Q: The target is the D-alanyl carrier protein of Lactobacillus acidophilus: MDTKQGVLDILNDLTGEDLSDQMDENIFDNGLMDSMASVQMLLSLQEKFDIDVPVSEFNREEWDTPNKIVAKVESLENE

The starting antibody Fv is: VH: EVQLLESGGGLVQPGGSLRLSCAASGFIISDNTISWVRQAPGKGLEWVSAISDSGDSTYYADSVKGRFTISRDNSKNTLYLQMNSLRAEDTAVYYCAKFNFRKVGLDFWGQGTLVTVSS VL: DIQMTQSPSSLSASVGDRVTITCRASQSKISIYNWYQQKPGKAPKLLIYAASSLQSGVPSRFSGSGSGTDFTLTISSLQPEDFATYYCQQLALYSWTFGQGTKVEIK

In silico complex, binder last:
């Protein structure tokens, strides 16, 4: 599974936007994401990539651009 | 100390309108997702509406969509629910409740305000 | 669209009894499951979050478990203050569905 494309698919489903040309845009500051969408994102990432992403440990600043999300998922996949 | 205080309930005729308020203290309302949940007399809990922490994104249950509008006034730290075209089935105690992102649940609730829709 | 069915809808029990309440979701999804306690004339109170985690201040006699579509709230030794109505909740993206409630009454 291409991690970047898998993350983009989840984000596009949640936001209704194709973010492939916005990989460094802060998706919380621009209003595309909120706390509830973040919960669904984390659940979807855990299922898709078979990784452990506890909501209780979520730090918005670590996940606030598509590039950061991809990097975080890649890191968790290699544990 | 987190507190939520609902007000604005009362008796209203079918087809009428009413605006509920939820005054918050101990936290900043615009930094939090806040929800309205209602409970008809002798019945269970029903989620009604929420307003997100990332701006003015608003969400509604199908049963109230198009008739109810959630909003907030950040200068007063207060949440509102504008209820139009009221029906008998909207009769309920209306609670506002704070979403806790870390626990993924409604961890603080107000005491509720009663809305009765009756001719 | 998820529906939550609680069982039983009511029960009578004595102080000291072990009480088990179940909740079944209509669909098997990765979701968050919560339990709430409500006493007459009071607002609901979060009891269990994420299926098994206790909210701060909740006594250890309460426990939650389950996965898939079947979730359980257990009170290991019922106390007088535990007579209340209990609600399960499944939370998915802006689909906040409560069960119909289980009333626990003194026998």
């Amino acid at each position: 599974m291409d991690t970047k494309q898998g993350v983009l698919d989840i984000l596009n489903d949640l936001t209704g936007e194709d973010l492939s040309d916005q990989m460094d845009e802060n998706i919380f500051d621009n209003g595309l994401m909120d706390s509830m969408a973040s919960v669904q994102m984390l659940l979807s990432l855990q299922e898709k990539f078979d990784i452990d992403v506890p909501v209780s440990e979520f730090n918005r600043e670590e996940w606030d651009t598509p590039n950061k999300i991809v990097a975080k998922v890649e890191s968790l996949e290699n544990e | 100390e987190v507190q939520l205080l609902e007000s604005g309930g009362g008796l209203v005729q079918p087809g009428g309108s009413l605006r509920l308020s939820c005054a918050a203290s101990g936290f900043i309302i615009s930094d939090n997702t806040i929800s309205w949940v209602r409970q008809a007399p002798g019945k269970g809990l029903e989620w009604v509406s929420a307003i997100s922490d990332s701006g003015d994104s608003t969400y509604y249950a199908d049963s109230v969509k198009g008739r109810f509008t959630i909003s907030r006034d950040n200068s007063k730290n207060t949440l509102y629910l504008q209820m139009n075209s009221l029906r008998a089935e909207d009769t309920a105690v209306y609670y506002c409740a704070k979403f806790n992102f870390r626990k993924v649940g409604l961890d603080f609730w107000g005491q509720g305000t009663l809305v009765t829709v009756s001719s | 669209d998820i529906q939550m069915t609680q069982s039983p809808s009511s029960l009578s029990a004595s102080v000291g009894d072990r009480v088990t309440i179940t909740c079944r979701a209509s669909q098997s999804k990765i979701s968050i499951y919560n339990w709430y306690q409500q006493k007459p004339g009071k607002a609901p109170k979060l009891l269990i979050y994420a299926a098994s985690s206790l909210q701060s201040g909740v006594p250890s006699r309460f426990s939650g478990s389950g996965s898939g579509t079947d979730f359980t709230l257990t009170i290991s030794s019922l106390q007088p203050e535990d007579f209340a109505t209990y609600y399960c909740q499944q939370l998915a993206l802006y689909s906040w569905t409560f069960g119909q409630g289980t009333k626990v009454e003194i026998k």

A: All the structures and binding outcomes here are computed estimates, and none has been measured.

Q: Numbering each chain sequentially, with H: and L: for the binder's heavy and light chains and no prefix for the target, does isoleucine in place of L:Tyr94 make a weaker or stronger partner?

A: Apparently neither, by prediction. The tyrosine, in CDR-L3, has no stable contact. Isoleucine rests against Gln40, while H:Thr33 gains a hydrogen bond to Ser35 and H:Phe99 meets Val39. These additions bring no clear benefit, so the starting design remains the parent.

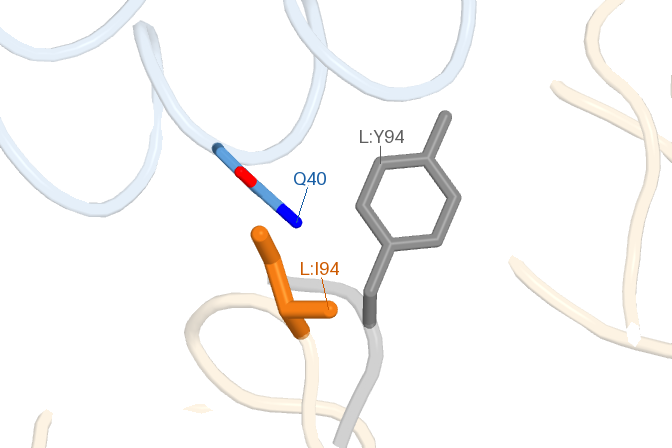
Isoleucine in place of L:Tyr94 beside Gln40, with the old side chain gray and overlaid on the new pose, the new one orange and the target blue. In every panel, a dashed line is a polar contact in that particular model; the text follows the consensus of the predictions, so the two can differ.

Q: Does aspartate in place of H:Val104 strengthen the binder's hold?

A: No, predicted binding weakens. This CDR-H3 valine lies against Val39 and Val55, and with aspartate the complex cannot be modelled reliably. Burying a charge against two nonpolar side chains is probably costly.

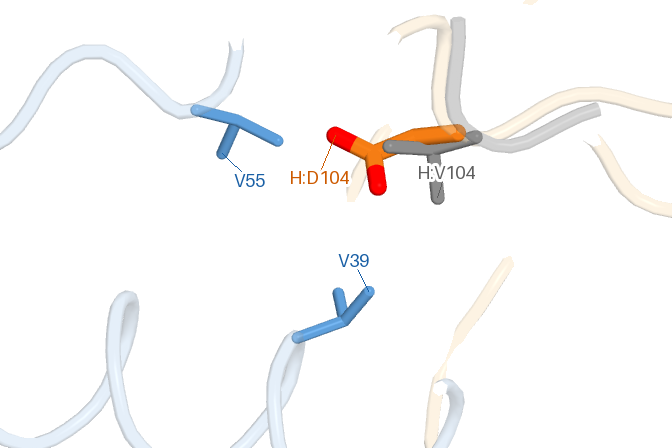
Aspartate in place of H:Val104, with Val39 and Val55.

Q: Is binding lower or higher with serine in place of H:Asp53?

A: Far lower, as computed. The CDR-H2 aspartate hydrogen-bonds to the side chain and backbone of Ser35 and forms a salt bridge with Arg60. No trustworthy pose emerges with serine, which is neutral and presumably too short to sustain that network.

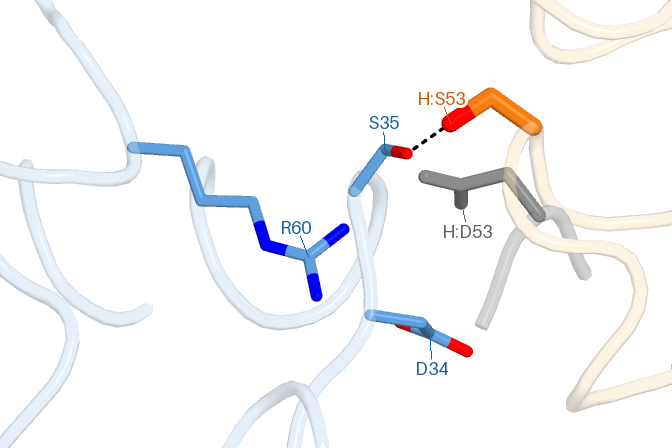
Serine in place of H:Asp53, with Asp34, Ser35 and Arg60.

Q: Is proline in place of L:Ile32 better, worse or the same as the parent?

A: About the same in predicted binding, so the parent stays. This CDR-L1 position loses its contact with Leu43, while L:Leu91 gains one with Val39, which may compensate.

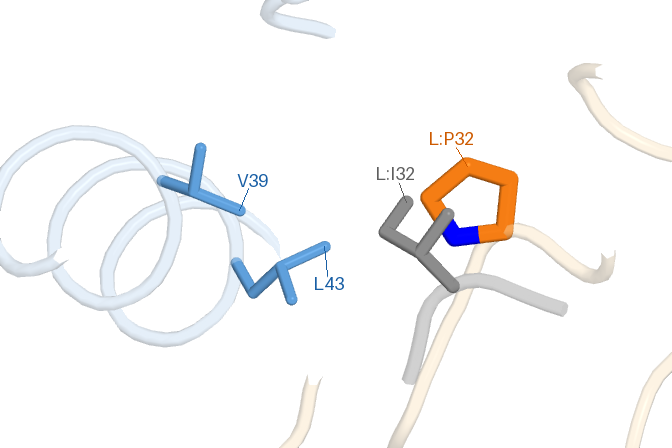
Proline in place of L:Ile32, with Val39 and Leu43.

Q: Any binding penalty from isoleucine in place of L:Leu91?

A: None; it is a predicted bonus, and this design becomes the parent. Leucine has no lasting contact from this CDR-L3 position, and isoleucine only grazes Leu43, so the contacts do not explain the gain.

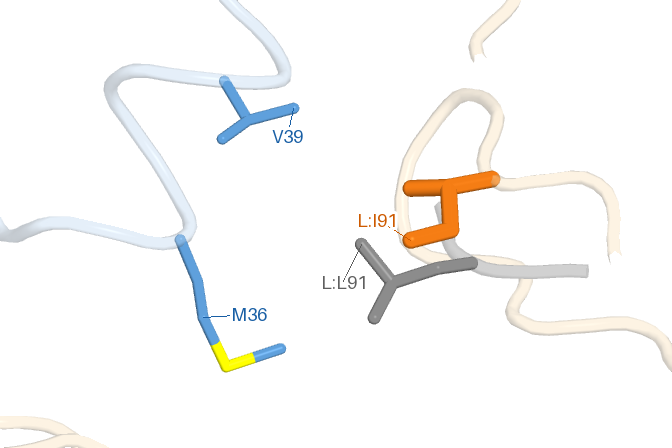
Isoleucine in place of L:Leu91, with Met36 and Val39.

Q: Would asparagine in place of H:Ser57 be worth keeping?

A: Yes, modelled binding improves, and the replacement is carried forward. Serine in CDR-H2 hardly reaches Asp34, whereas asparagine hydrogen-bonds to it. The longer side chain likely brings a donor within range of the carboxylate.

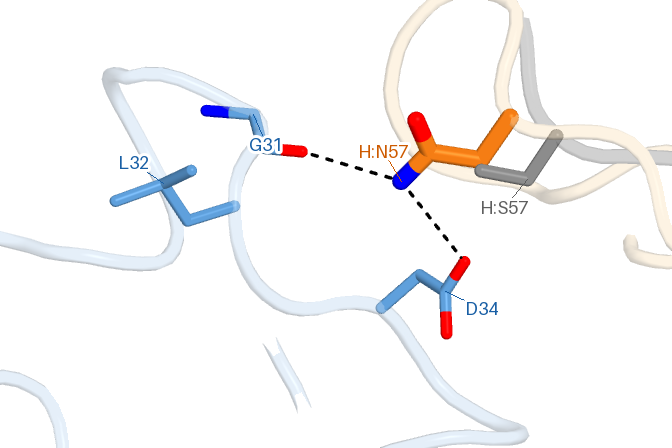
Asparagine in place of H:Ser57, with Gly31, Leu32 and Asp34.

Q: Is the design with threonine in place of L:Ser95 a weaker or stronger partner?

A: Neither, the prediction suggests. Both residues lack a consistent target contact, so the extra methyl group seems to have little to act on. Serine stays.

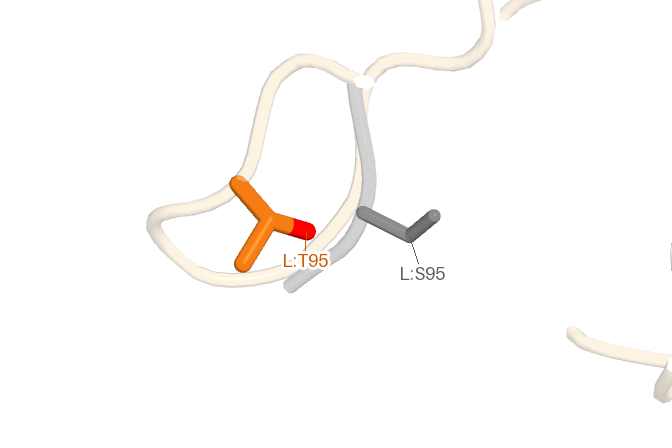
Threonine in place of L:Ser95, with no target residue close enough to draw.

Q: Do glutamate in place of H:Asp53 and asparagine in place of L:Leu93 strengthen the hold?

A: Yes, predicted binding strengthens, and both enter the parent. Glutamate preserves the Ser35 hydrogen bonds and the Arg60 salt bridge, and also nestles against Asp34 and Ser35. In CDR-L3, leucine's contact with Ser44 gives way to hydrogen bonds with Gln40 through asparagine's backbone and side chain. Elsewhere, H:Arg102 bonds to the Ser56 backbone and L:Tyr94 meets Met36 and Ala37. Either replacement could be responsible.

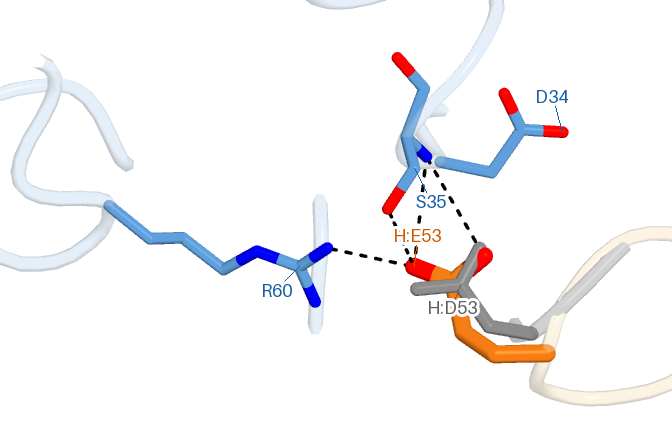
Glutamate in place of H:Asp53, with Asp34, Ser35 and Arg60.

Q: Is binding lower or higher with phenylalanine in place of H:Arg102 and proline in place of L:Ile30?

A: Lower in the model, so the pair is dropped. The CDR-H3 arginine hydrogen-bonds to the backbone of Val55, Ser56 and Phe58; phenylalanine, with no side-chain donor, merely leans on Ser56. Proline in CDR-L1 still touches Glu47 but trades Gln46 for Leu43, and H:Tyr59 stops packing against Asp34. The lost hydrogen bonds are a plausible cause, though neither replacement is isolated.

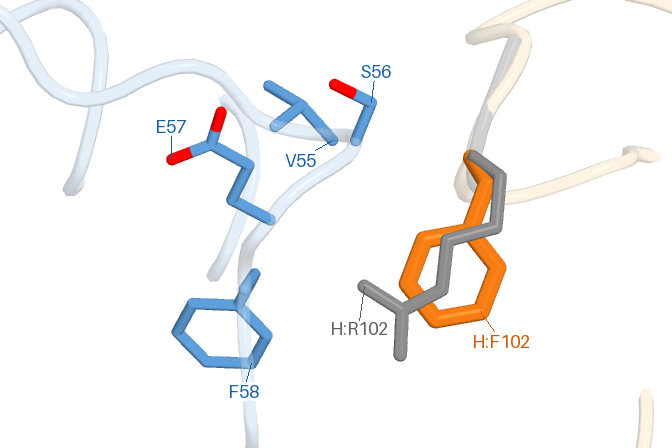
Phenylalanine in place of H:Arg102, with Val55, Ser56, Glu57 and Phe58.

Q: Take tryptophan in place of H:Ala50, glutamine in place of H:Tyr59, histidine in place of H:Arg102 and tyrosine in place of L:Asn93. Better, worse or the same?

A: Much the same, as computed, and the parent stands. Tryptophan touches Met36 as alanine does, while glutamine gives up tyrosine's contacts with Asp34 and Met36. Histidine keeps the backbone bond to Phe58 alone. L:Tyr93 exchanges hydrogen bonds to Gln40 for packing across Met36, Ala37 and Gln40. H:Glu53 also loses its salt bridge and sits near the like charge of Asp34. New packing may offset these polar losses.

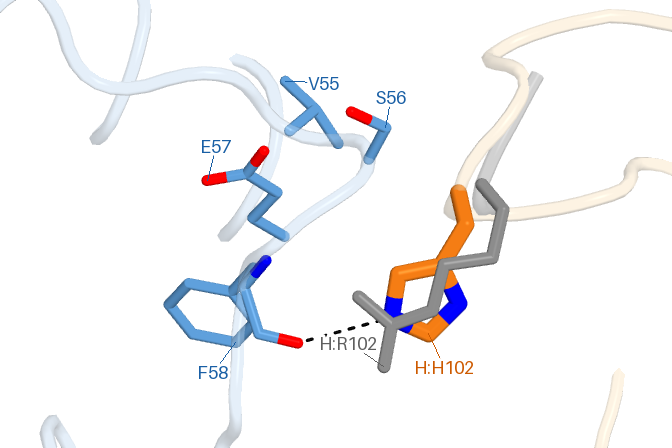
Histidine in place of H:Arg102, with Val55, Ser56, Glu57 and Phe58.

Q: Any penalty from proline in place of L:Ile30, glycine in place of L:Ser31, isoleucine in place of L:Tyr94 and phenylalanine in place of L:Trp96?

A: None; binding is expected to improve, and all four join the parent. Proline lies against Leu43 and Glu47, and glycine, like serine, just brushes Leu43. Isoleucine still covers Met36, Ala37 and Gln40, without tyrosine's Leu14 contact or backbone bond to Gln40. Phenylalanine keeps a ring on Met36. H:Asp56 now meets Gly31, while L:Asn93 loses its side-chain bond to Gln40. Smaller side chains may fit this helical surface more comfortably, but no single one can be credited.

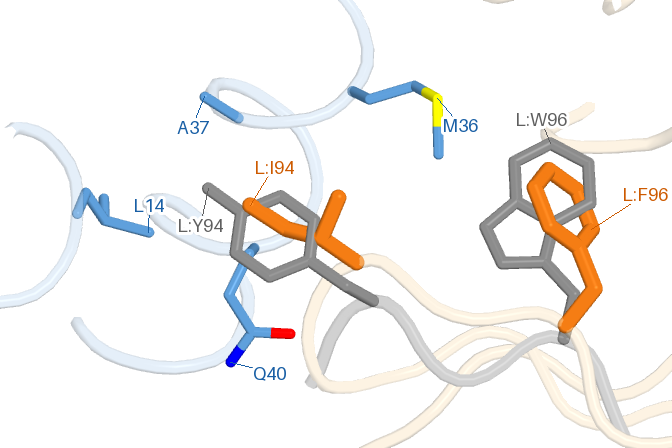
Isoleucine in place of L:Tyr94 and phenylalanine in place of L:Trp96, with Leu14, Met36, Ala37 and Gln40.

Q: Would glutamine in place of H:Glu53 and arginine in place of H:Tyr59 be worth adopting?

A: No, predicted binding declines sharply. Glutamine has glutamate's shape without its charge and only skims Ser35 and Arg60, losing the hydrogen bonds and salt bridge. Arginine gives up tyrosine's bond to Asp34 and scarcely reaches Met36 and Ala37. Both CDR-H2 losses may contribute.

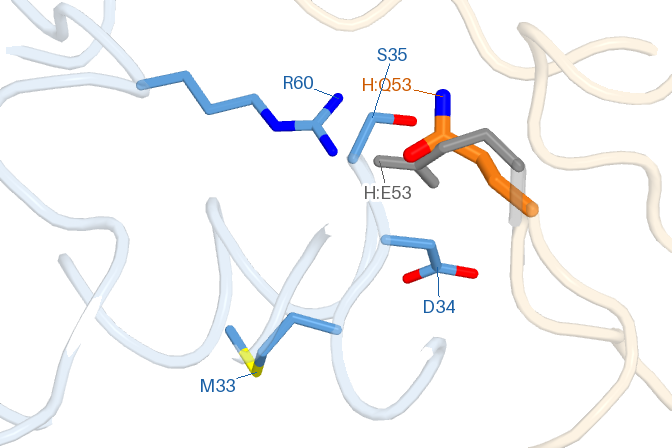
Glutamine in place of H:Glu53, with the old binder overlaid on the new pose beside Met33, Asp34, Ser35 and Arg60.

Q: With leucine in place of H:Ser52, arginine in place of H:Tyr59, histidine in place of L:Ile91 and leucine in place of L:Ile94, is the partner weaker or stronger?

A: Much weaker, it appears from the prediction. H:Leu52 adds contact with Met36 but sets a nonpolar group against Asp34, and arginine again fails to hydrogen-bond to that aspartate. Histidine reaches Met36 and Val39, while L:Leu94 loses Gln40. Poorer polar surroundings for Asp34 could matter, although the four effects cannot be separated.

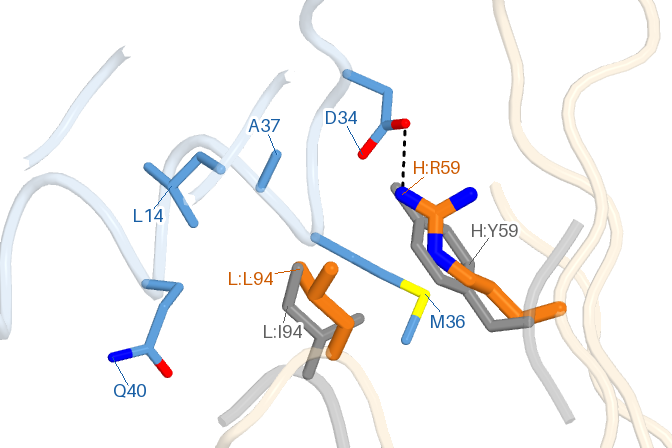
Leucine in place of L:Ile94 and arginine in place of H:Tyr59, with Leu14, Asp34, Met36, Ala37 and Gln40.

Q: Is the hold strengthened by phenylalanine in place of both H:Thr33 and L:Pro30, alanine in place of L:Ile94 and tyrosine in place of L:Phe96?

A: No, computed binding gets far weaker. H:Phe33 touches Asp34 as well as Met36, L:Phe30 shifts from Leu43 to Gln46, and tyrosine stays on Met36. Alanine surrenders nearly all of isoleucine's packing. H:Glu53 loses its Arg60 salt bridge and lies close to negatively charged Asp34. Lost packing and disturbed charge pairing may both play a part.

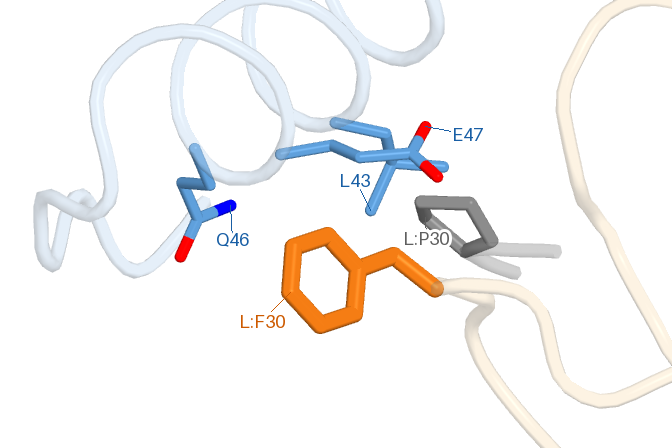
Phenylalanine in place of L:Pro30, with Leu43, Gln46 and Glu47.

Q: Is binding lower or higher with valine in place of L:Lys29?

A: Neither; the prediction is essentially unchanged, as is the parent. This CDR-L1 position makes no persistent target contact with either side chain.

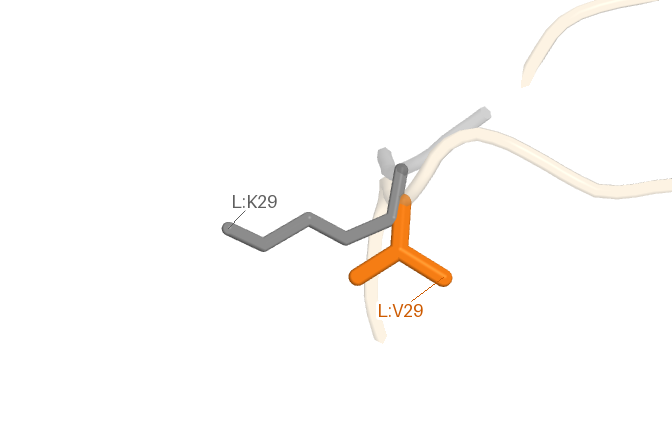
Valine in place of L:Lys29, with no target residue near enough to show.

Q: Is glutamine in place of H:Lys103, together with valine in place of L:Lys29, better, worse or the same?

A: About the same in the model, and neither is kept. Neither position engages the target steadily before or after, so these positive charges seem to add little.

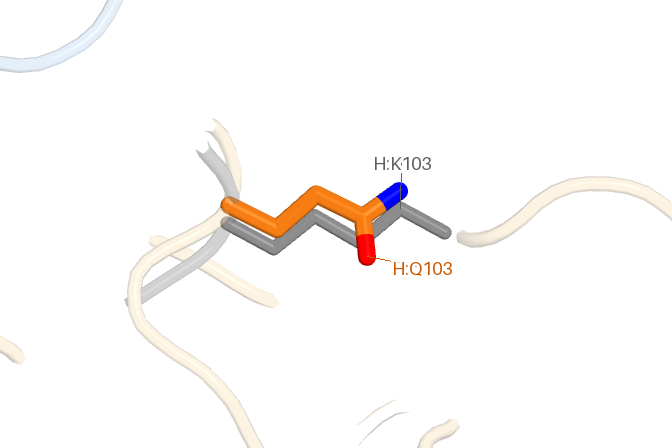
Glutamine in place of H:Lys103, with no target residue within drawing range.

Q: Which design comes out best overall?

A: The current parent, predicted to bind far better than the start. It carries H:Glu53, H:Asn57, L:Pro30, L:Gly31, L:Ile91, L:Asn93, L:Ile94 and L:Phe96.

Its sequence is: VH: EVQLLESGGGLVQPGGSLRLSCAASGFIISDNTISWVRQAPGKGLEWVSAISESGDNTYYADSVKGRFTISRDNSKNTLYLQMNSLRAEDTAVYYCAKFNFRKVGLDFWGQGTLVTVSS VL: DIQMTQSPSSLSASVGDRVTITCRASQSKPGIYNWYQQKPGKAPKLLIYAASSLQSGVPSRFSGSGSGTDFTLTISSLQPEDFATYYCQQIANISFTFGQGTKVEIK

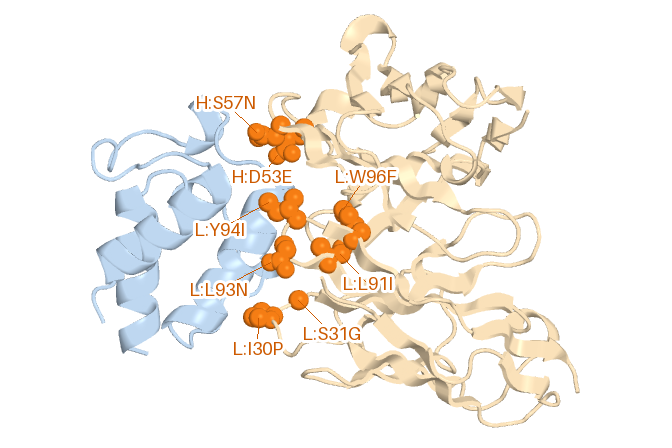
The whole final complex, with the target pale blue, the binder pale orange and side chains that differ from the start as orange spheres.

Q: What does this target want from a binder?

A: The predictions favor polar partners around Asp34, Ser35 and Arg60: an acidic side chain at H:53, with H:Asn57 and H:Tyr59 donating hydrogen bonds to Asp34. They also favor a donor such as H:Arg102 facing the backbone around Phe58.

The target's nonpolar surface suits hydrophobic cover. H:Phe101 and H:Val104 sit on Val39 and Val55, L:Ile94 and L:Phe96 on Met36, and L:Pro30 and L:Ile32 on Leu43. Isoleucine is preferred to leucine at L:91 despite little direct contact.

The predictions argue against aspartate at H:104 and against losing the acid at H:53. Arginine at H:59, bulk at H:33 or H:52, phenylalanine at H:102 and alanine at L:94 also deserve caution, though each appears only alongside other replacements.